# Reading a nanobody's interface with a CRM domain

The starting design is a nanobody (VHH) modelled against a CRM domain-containing protein from Bacillota. It sits on a mostly helical face of the target, touching it with all three CDR loops and a little framework.

Target sequence, possibly one domain of the protein: MLNNQDKKYLRGLAQNLSPLVQIGKSGLSMNVYDTLDTALEAHELVKVNLLKTAPLETREAAIECAANTHAEVVHIVGRTFILYRRSKENKLGLKK

Starting design: QVQLQESGGGLVQPGGSLRLSCAASGGTLSDRPTSWVRQAPGEGREWVSSITRSLGTTFYADSVKGRFTIARDNVKNTLYLLMDSLKSDDTAVYYCAKGAFRRSLDRAEHWGQGTQVTVSS

Folding the sequences together gives this model.
Amino acid sequence: MLNNQDKKYLRGLAQNLSPLVQIGKSGLSMNVYDTLDTALEAHELVKVNLLKTAPLETREAAIECAANTHAEVVHIVGRTFILYRRSKENKLGLKK
Amino acid sequence: QVQLQESGGGLVQPGGSLRLSCAASGGTLSDRPTSWVRQAPGEGREWVSSITRSLGTTFYADSVKGRFTIARDNVKNTLYLLMDSLKSDDTAVYYCAKGAFRRSLDRAEHWGQGTQVTVSS
Repeated sequence: MLNNQDKKYLRGLAQNLSPLVQIGKSGLSMNVYDTLDTALEAHELVKVNLLKTAPLETREAAIECAANTHAEVVHIVGRTFILYRRSKENKLGLKK
Repeated sequence: QVQLQESGGGLVQPGGSLRLSCAASGGTLSDRPTSWVRQAPGEGREWVSSITRSLGTTFYADSVKGRFTIARDNVKNTLYLLMDSLKSDDTAVYYCAKGAFRRSLDRAEHWGQGTQVTVSS
């Protein structure tokens, strides 16, 4: 579980990220979850964007995605949220 | 600690139906996605179906879509798999898993011991 200092550090890293995952009118489809799992393992820190057509609110999507991918919510801003999940390689080097 | 126990497997003819149950104890199923995964002799694990945490959205492998139904009873803390129109290719040990989706089976928090399903004429 991330402490507040880790979240602040990760928010700083995430400021310049482009969204790797977009949620559209199909909502939280299996394709979204497959893409999230792949992106989290590859990058650990993933920015997700909800298109205006998405059928759910940003906070709800962030919480559901985090729970369903074993990730933690780092930040929510507007229609975007940031997820973090430690990969096997521990690419960002955070302590367990 | 969560423990998972599958039941309801057995021998059935092609075209038949079974209902599998996965009872959880020592914790709840509803705080994570839960999945059914099967393994045929000499093969790797194959994801079958998942149900999401809060929204209860269901997902199915193409090979079972339209024939199988996943359900979760939060009061009984039990995951179900209703299997209709069974085929010989469905023969496998069926496991329930807490905390895993199709591409994240290695992240499952808990696995059951499995229940054998055999589809044979």

Numbering runs sequentially along each chain and follows no antibody scheme. CDR1 and CDR2 meet the target helix carrying E64, A67 and N68, while binder W47 and F59 lie against target M30. CDR3 brings arginines to the target's acidic D34, D37 and E41, and also reaches H70.

Every structure and binding outcome here is computed rather than measured. Each mutant is compared with the template, the best design up to that point, which is initially the starting design.

## S104K

What does a lysine do in CDR3, near the target's acidic residues?

Prediction: S104K sharply reduces predicted binding. Binder S104 only grazes target D37, and although lysine might pair with that acid, the mutant cannot be placed reliably. Its length or added charge may be unwelcome, but no contacts show why.

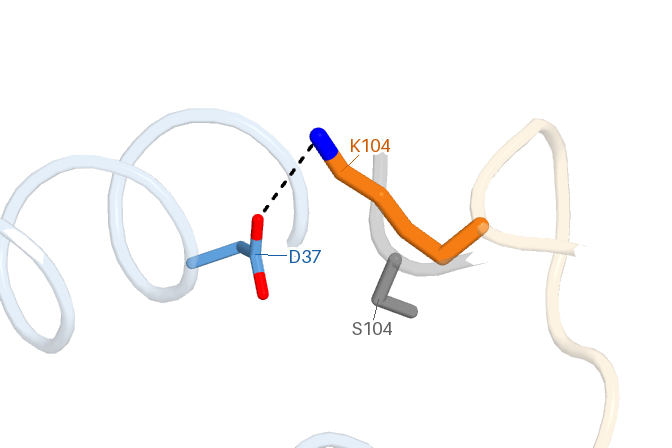
S104K beside target D37, with the old side chain in gray, the new one in orange and the target in blue. Throughout, dashed lines are the polar contacts of just the one model drawn; the text goes by what most predictions agree on, which may be fewer bonds.

## R102Y

Can an aromatic ring stand in for this CDR3 arginine?

Prediction: With R102Y, predicted affinity decreases. Binder R102 forms a salt bridge with target D34, which neutral tyrosine cannot reproduce. That loss is a plausible cause, though the mutant's pose is uncertain.

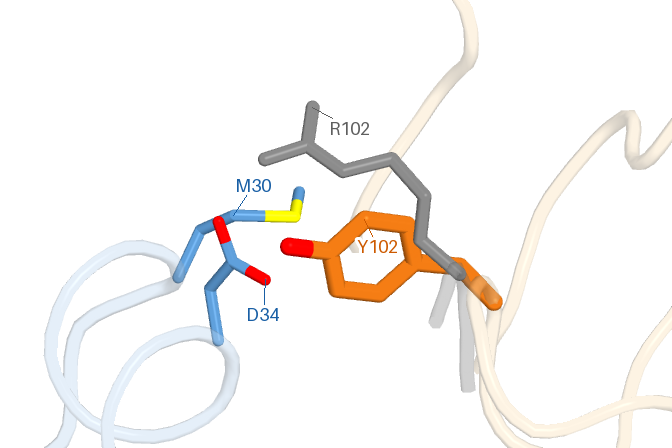
R102Y with target M30 and D34.

## R107Q

What if another CDR3 arginine becomes a neutral amide?

Prediction: R107Q is predicted to impair binding severely. Binder R107 forms a salt bridge with target E41 and hydrogen bonds with H70 and R86, while resting against the like-charged R85. No dependable pose emerges for the mutant, but losing arginine's charge and reach probably outweighs any relief from repulsion.

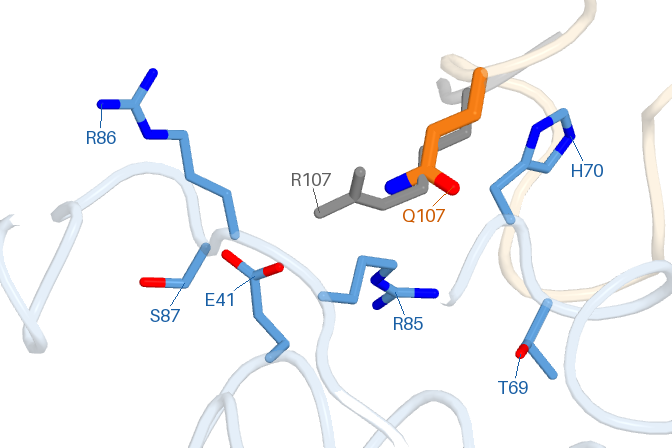
R107Q among target E41, T69, H70, R85, R86 and S87.

## F59Y

Does one added hydroxyl matter in CDR2?

Prediction: F59Y reduces predicted binding. Binder F59 nestles against target S29, M30 and Y33. A hydroxyl there may have to shed water without finding a partner, although the mutant is modelled too uncertainly to tell.

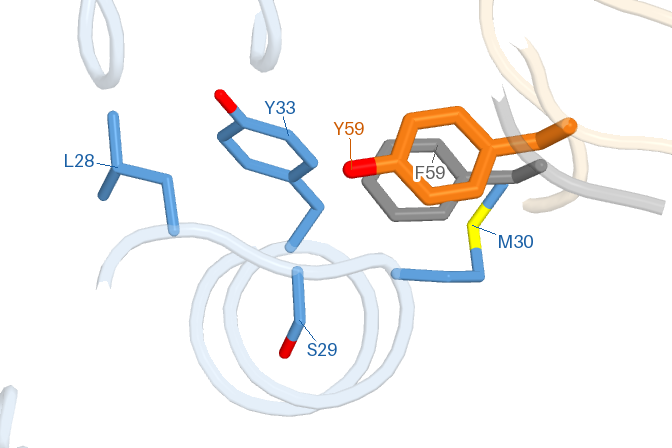
F59Y with target L28, S29, M30 and Y33.

## R102K

How does binder position 102 respond to a different positive side chain?

Prediction: Predicted affinity decreases with R102K. Lysine could in principle keep the salt bridge to target D34, but no convincing pose is found. Taken with R102Y, this suggests that arginine's flat, hydrogen-bonding guanidinium group matters beyond its charge. The starting design remains the template.

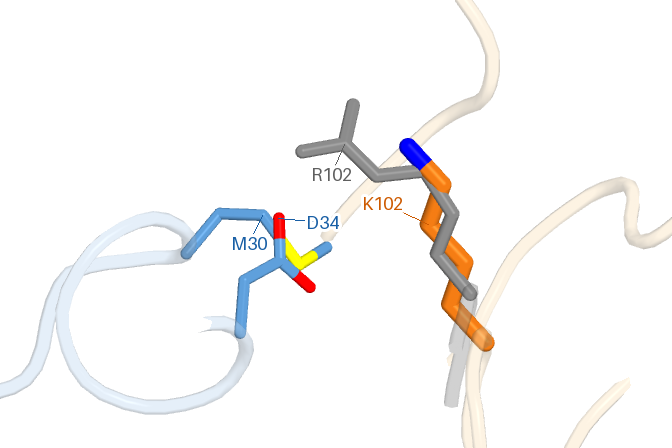
R102K with target M30 and D34.

## R53A

What happens when a CDR2 arginine is cut back to alanine?

Prediction: R53A is predicted to improve binding, and this mutant becomes the template. Binder R53 makes a salt bridge with target E64 and leans on A67; alanine keeps only the backbone hydrogen bond to N68.

Elsewhere, binder F101 and R102 gain contact with target M30, and R102 settles against D34, while binder S54 and R107 each lose a hydrogen bond. The smaller residue may let the loops seat better, repaying the lost salt bridge.

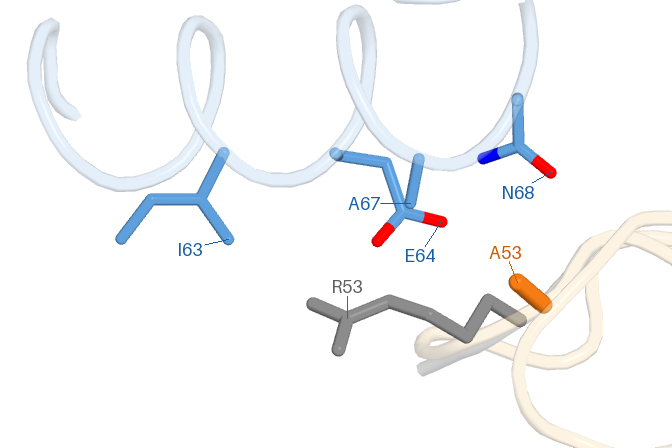
R53A with target I63, E64, A67 and N68.

## S104N

How does an amide fare at binder position 104?

Prediction: S104N leaves predicted binding essentially unchanged and is not kept. Asparagine rests against target D37 and hydrogen bonds to it, where serine hardly reaches. The new bond may merely replace bonds to water.

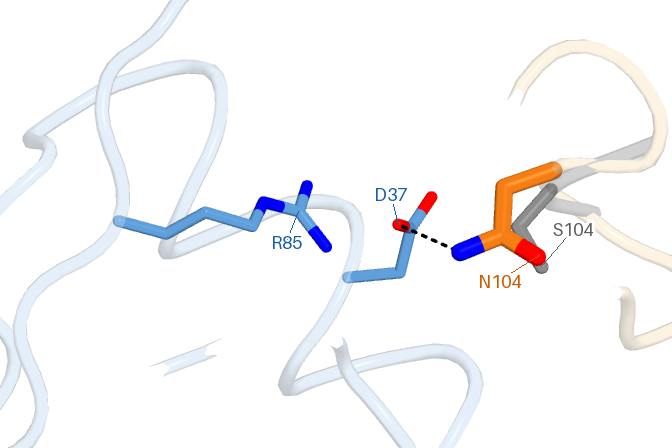
S104N with target D37 and R85.

## R103S

What follows from shortening binder R103 to serine?

Prediction: Predicted affinity holds about steady with R103S, so the template stays. The salt bridge to target D34 gives way to a hydrogen bond, and neighbouring binder R102 loses its packing against that acid. Charge at 103 appears dispensable.

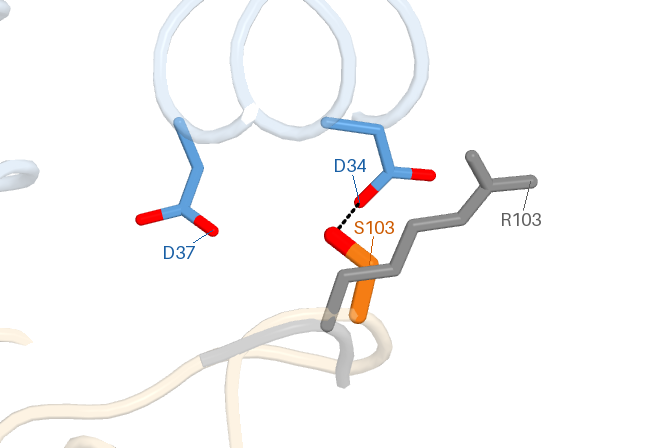
R103S with target D34 and D37.

## R32Q

Can glutamine do the work of arginine in CDR1?

Prediction: R32Q is predicted to impair binding. Both side chains touch target H70, but glutamine lacks arginine's hydrogen bond to the backbone of A67. Binder R102 also loses packing against target D34. Glutamine's shorter reach may be responsible.

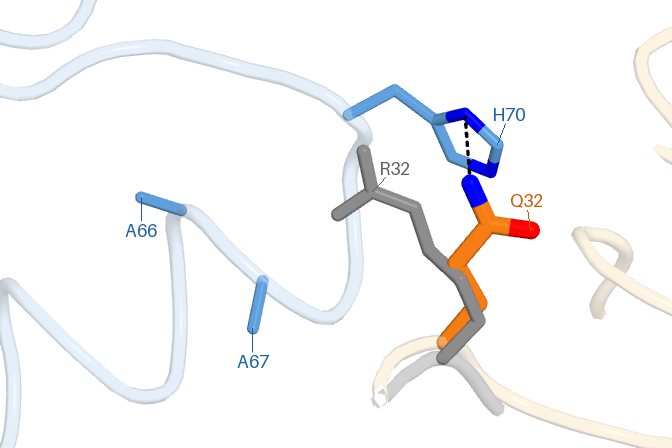
R32Q with target A66, A67 and H70.

## E109T

What if the glutamate near the end of CDR3 becomes threonine?

Prediction: Predicted binding is about the same with E109T, which is not carried forward. Binder E109 lies against target H70 and hydrogen bonds to it, whereas threonine only brushes it. That bond seems to contribute little.

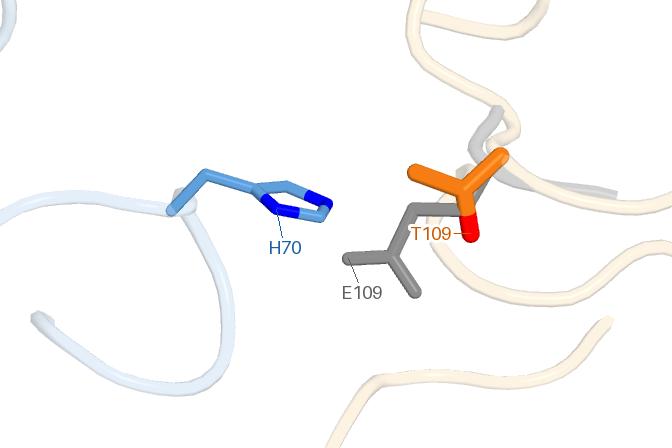
E109T beside target H70.

## P33L+G99V

How does the interface take larger hydrophobic residues in CDR1 and CDR3 together?

Prediction: With P33L+G99V, predicted affinity increases, and both edits join R53A in the template. Binder L33 keeps proline's contact with target N68 and adds a backbone hydrogen bond, plausibly because leucine has the backbone NH that proline lacks. Binder V99 trades glycine's backbone bond to target H70 for packing against T69.

Binder T52 and S54 gain hydrogen bonds to target E64, and T52 meets target Y33. Meanwhile binder R32 loses its bond to target A67, F101 its contact with N68, and D106 its salt bridge to K88. Neither edit can be credited alone.

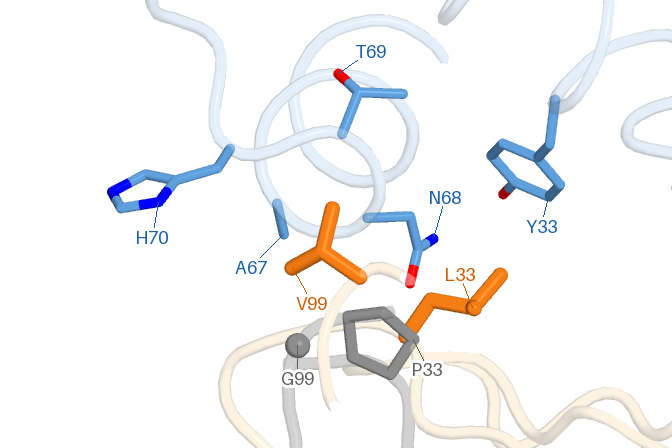
P33L+G99V with target Y33, A67, N68, T69 and H70.

## L33Y+L55I

What comes of turning one binder leucine into tyrosine and another into isoleucine?

Prediction: L33Y+L55I greatly reduces predicted binding. The binder's new tyrosine touches target Y33 and N68 but loses the backbone hydrogen bond to N68. Binder I55 still touches target E64, yet binder positions 52, 54 and 55 each lose a hydrogen bond to it. Either the bulky ring or isoleucine's branch near the backbone could displace CDR2.

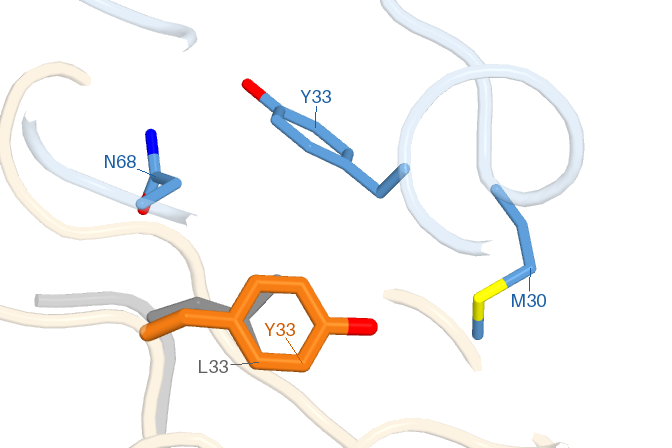
The binder's L33Y edit with target M30, Y33 and N68.

## S54R+R102I

Suppose CDR2 gains an arginine while CDR3 gives one up?

Prediction: Predicted affinity decreases steeply with S54R+R102I. Binder R54 replaces serine's hydrogen bonds to target E64 with a salt bridge and contact with I63 and E64. Binder I102 merely skims target M30, giving up arginine's packing, its hydrogen bonds to N31 and D34, and its D34 salt bridge.

The earlier edits at 102 make R102I the likelier cause, but binder L33 and T52 also lose hydrogen bonds, so S54R may contribute.

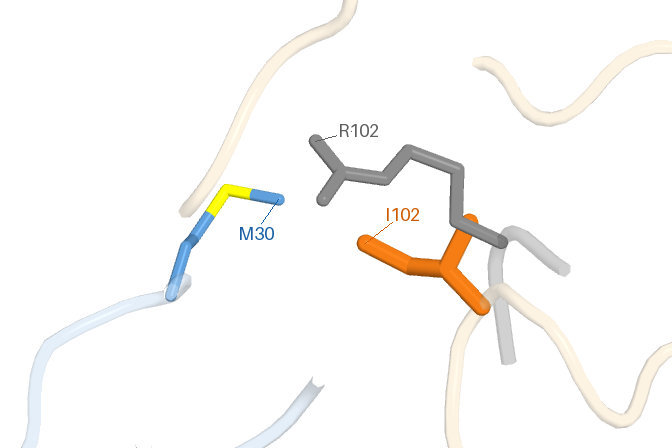
R102I near target M30, with the old binder laid onto the new pose.

## T52M+F101Y

What do methionine in CDR2 and tyrosine in CDR3 do together?

Prediction: T52M+F101Y is predicted to impair binding heavily. Binder T52 fits against target Y33 and N68 and hydrogen bonds to E64, while binder F101 contacts target Y33, D37 and T69. Methionine removes a hydroxyl and tyrosine adds one, and both take more room. Crowding is possible, but without a trustworthy pose the cause stays open.

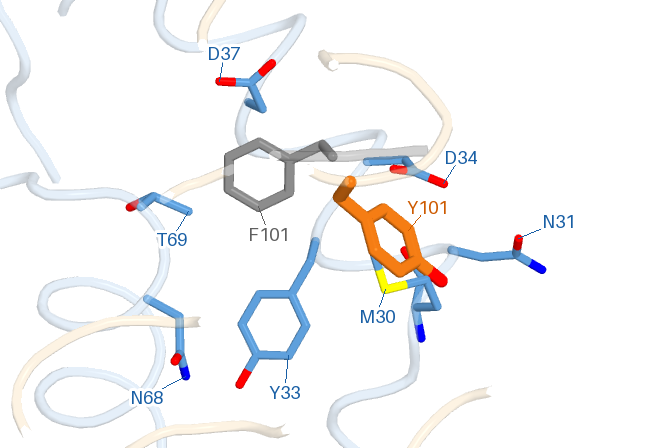
F101Y laid onto the earlier design's pose, near target M30, Y33, D37, N68 and T69.

## S54I

How does a branched hydrophobic side chain compare with serine at binder position 54?

Prediction: S54I improves predicted binding and enters the template. Isoleucine gives up serine's side-chain hydrogen bond to target E64, keeps the backbone one, and lies against I63 and E64. Covering I63 and the nonpolar stem of the glutamate is probably worth more than the lost bond.

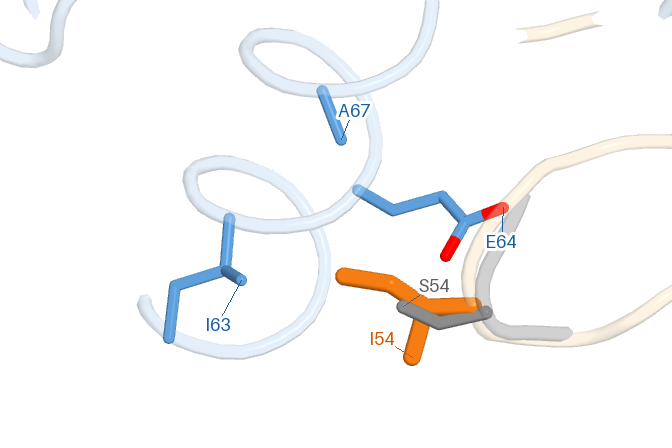
S54I with target I63, E64 and A67.

## R103L

Can leucine replace the arginine at binder position 103?

Prediction: R103L makes no clear difference to predicted binding and is set aside. In this template, binder R103 touches target D34 and makes a backbone hydrogen bond to it; leucine retains just the touch. As with serine, the position appears tolerant.

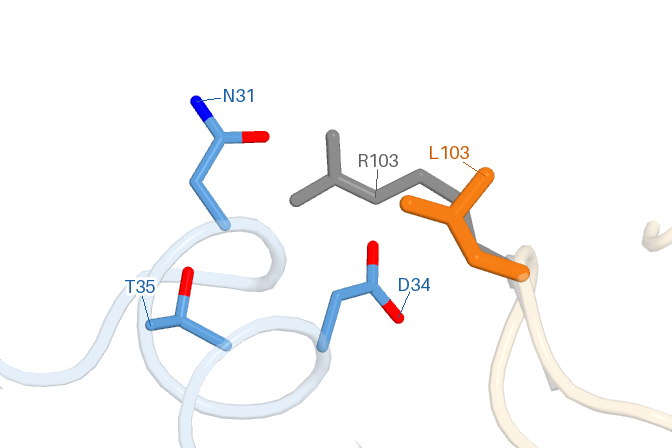
R103L with target N31, D34 and T35.

## L55Q

What if binder L55 turns polar?

Prediction: Predicted affinity stays roughly level with L55Q, and the template keeps leucine. Glutamine remains against target E64 and bonds to it through its side chain instead of its backbone. Binder T52 and I54 lose their hydrogen bonds to that acid, so gains and losses may cancel.

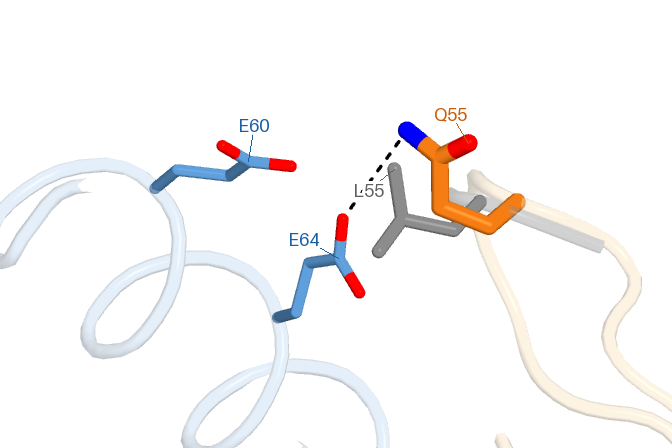
L55Q with target E60 and E64.

## I54N+E109K

How does an amide in CDR2 combine with a charge reversal in CDR3?

Prediction: I54N+E109K reduces predicted binding. Binder N54 adds a hydrogen bond to target E64 but loses isoleucine's packing against I63 and E64. Binder K109 lets go of target H70 and finds no lasting partner, and binder F101 slips off target M30. Lost packing at 54 would agree with S54I, though the lysine may share the cost.

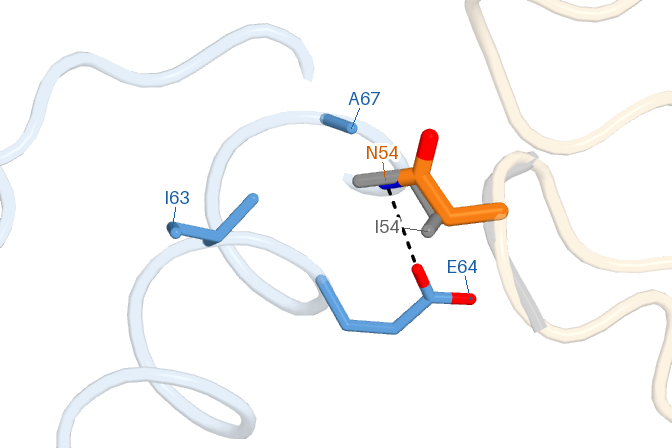
I54N with target I63, E64 and A67.

## S50R

What does arginine do in place of serine at the base of CDR2?

Prediction: S50R causes a large decrease in predicted affinity. Either residue makes only glancing contact with target M30, so the position's own contacts explain little. Binder R107 gains a salt bridge to target E41, but F59 loses contact with target Y33, F101 with M30, and R102 its backbone bond to D34. The long side chain may disturb its neighbours.

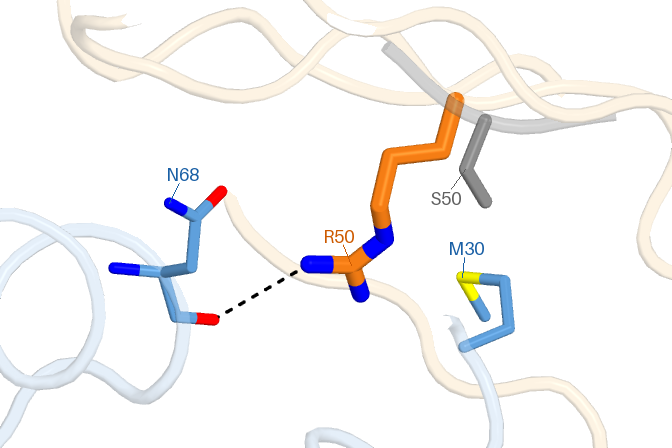
S50R with target M30 and N68.

## P33L+R53A+S54I+G99V

The best design in the series carries these four edits. Its predicted binding is greatly improved over the starting design, and its interface is modelled with confidence.

Final design: QVQLQESGGGLVQPGGSLRLSCAASGGTLSDRLTSWVRQAPGEGREWVSSITAILGTTFYADSVKGRFTIARDNVKNTLYLLMDSLKSDDTAVYYCAKVAFRRSLDRAEHWGQGTQVTVSS

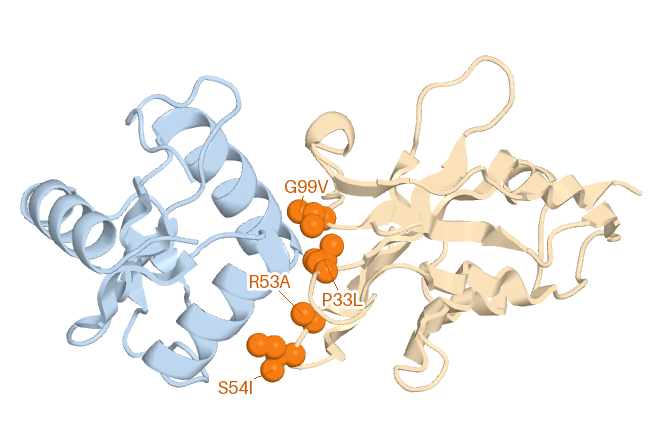
The whole final complex, with the target in pale blue, the binder in pale orange and the side chains that differ from the start as orange spheres.

What, then, does this target want from a binder? Along the target helix from I63 to T69, the predictions favor aliphatic side chains supported by backbone hydrogen bonds: a small alanine at binder position 53, isoleucine at 54, and leucine at 33 together with valine at 99. Around target M30 and Y33, they favor keeping binder F59, with T52 and F101 supported only as a pair. Binder W47 also contacts this patch but is untested.

Positive charge is favored at particular places: arginine at binder position 102 for target D34, and at 107 near D37 and E41. Arginine is also preferred to glutamine at 32, beside target H70. Binder positions 55, 103 and 109 tolerate the single edits tried, and extra side-chain hydrogen bonds bring no automatic gain.

The predictions disfavor long, positive residues at binder positions 50 and 104, a hydroxyl on the ring at 59, and the pairs L33Y+L55I and T52M+F101Y. Even on this acidic face, they favor a side chain that fits its site over one that simply supplies the opposite charge.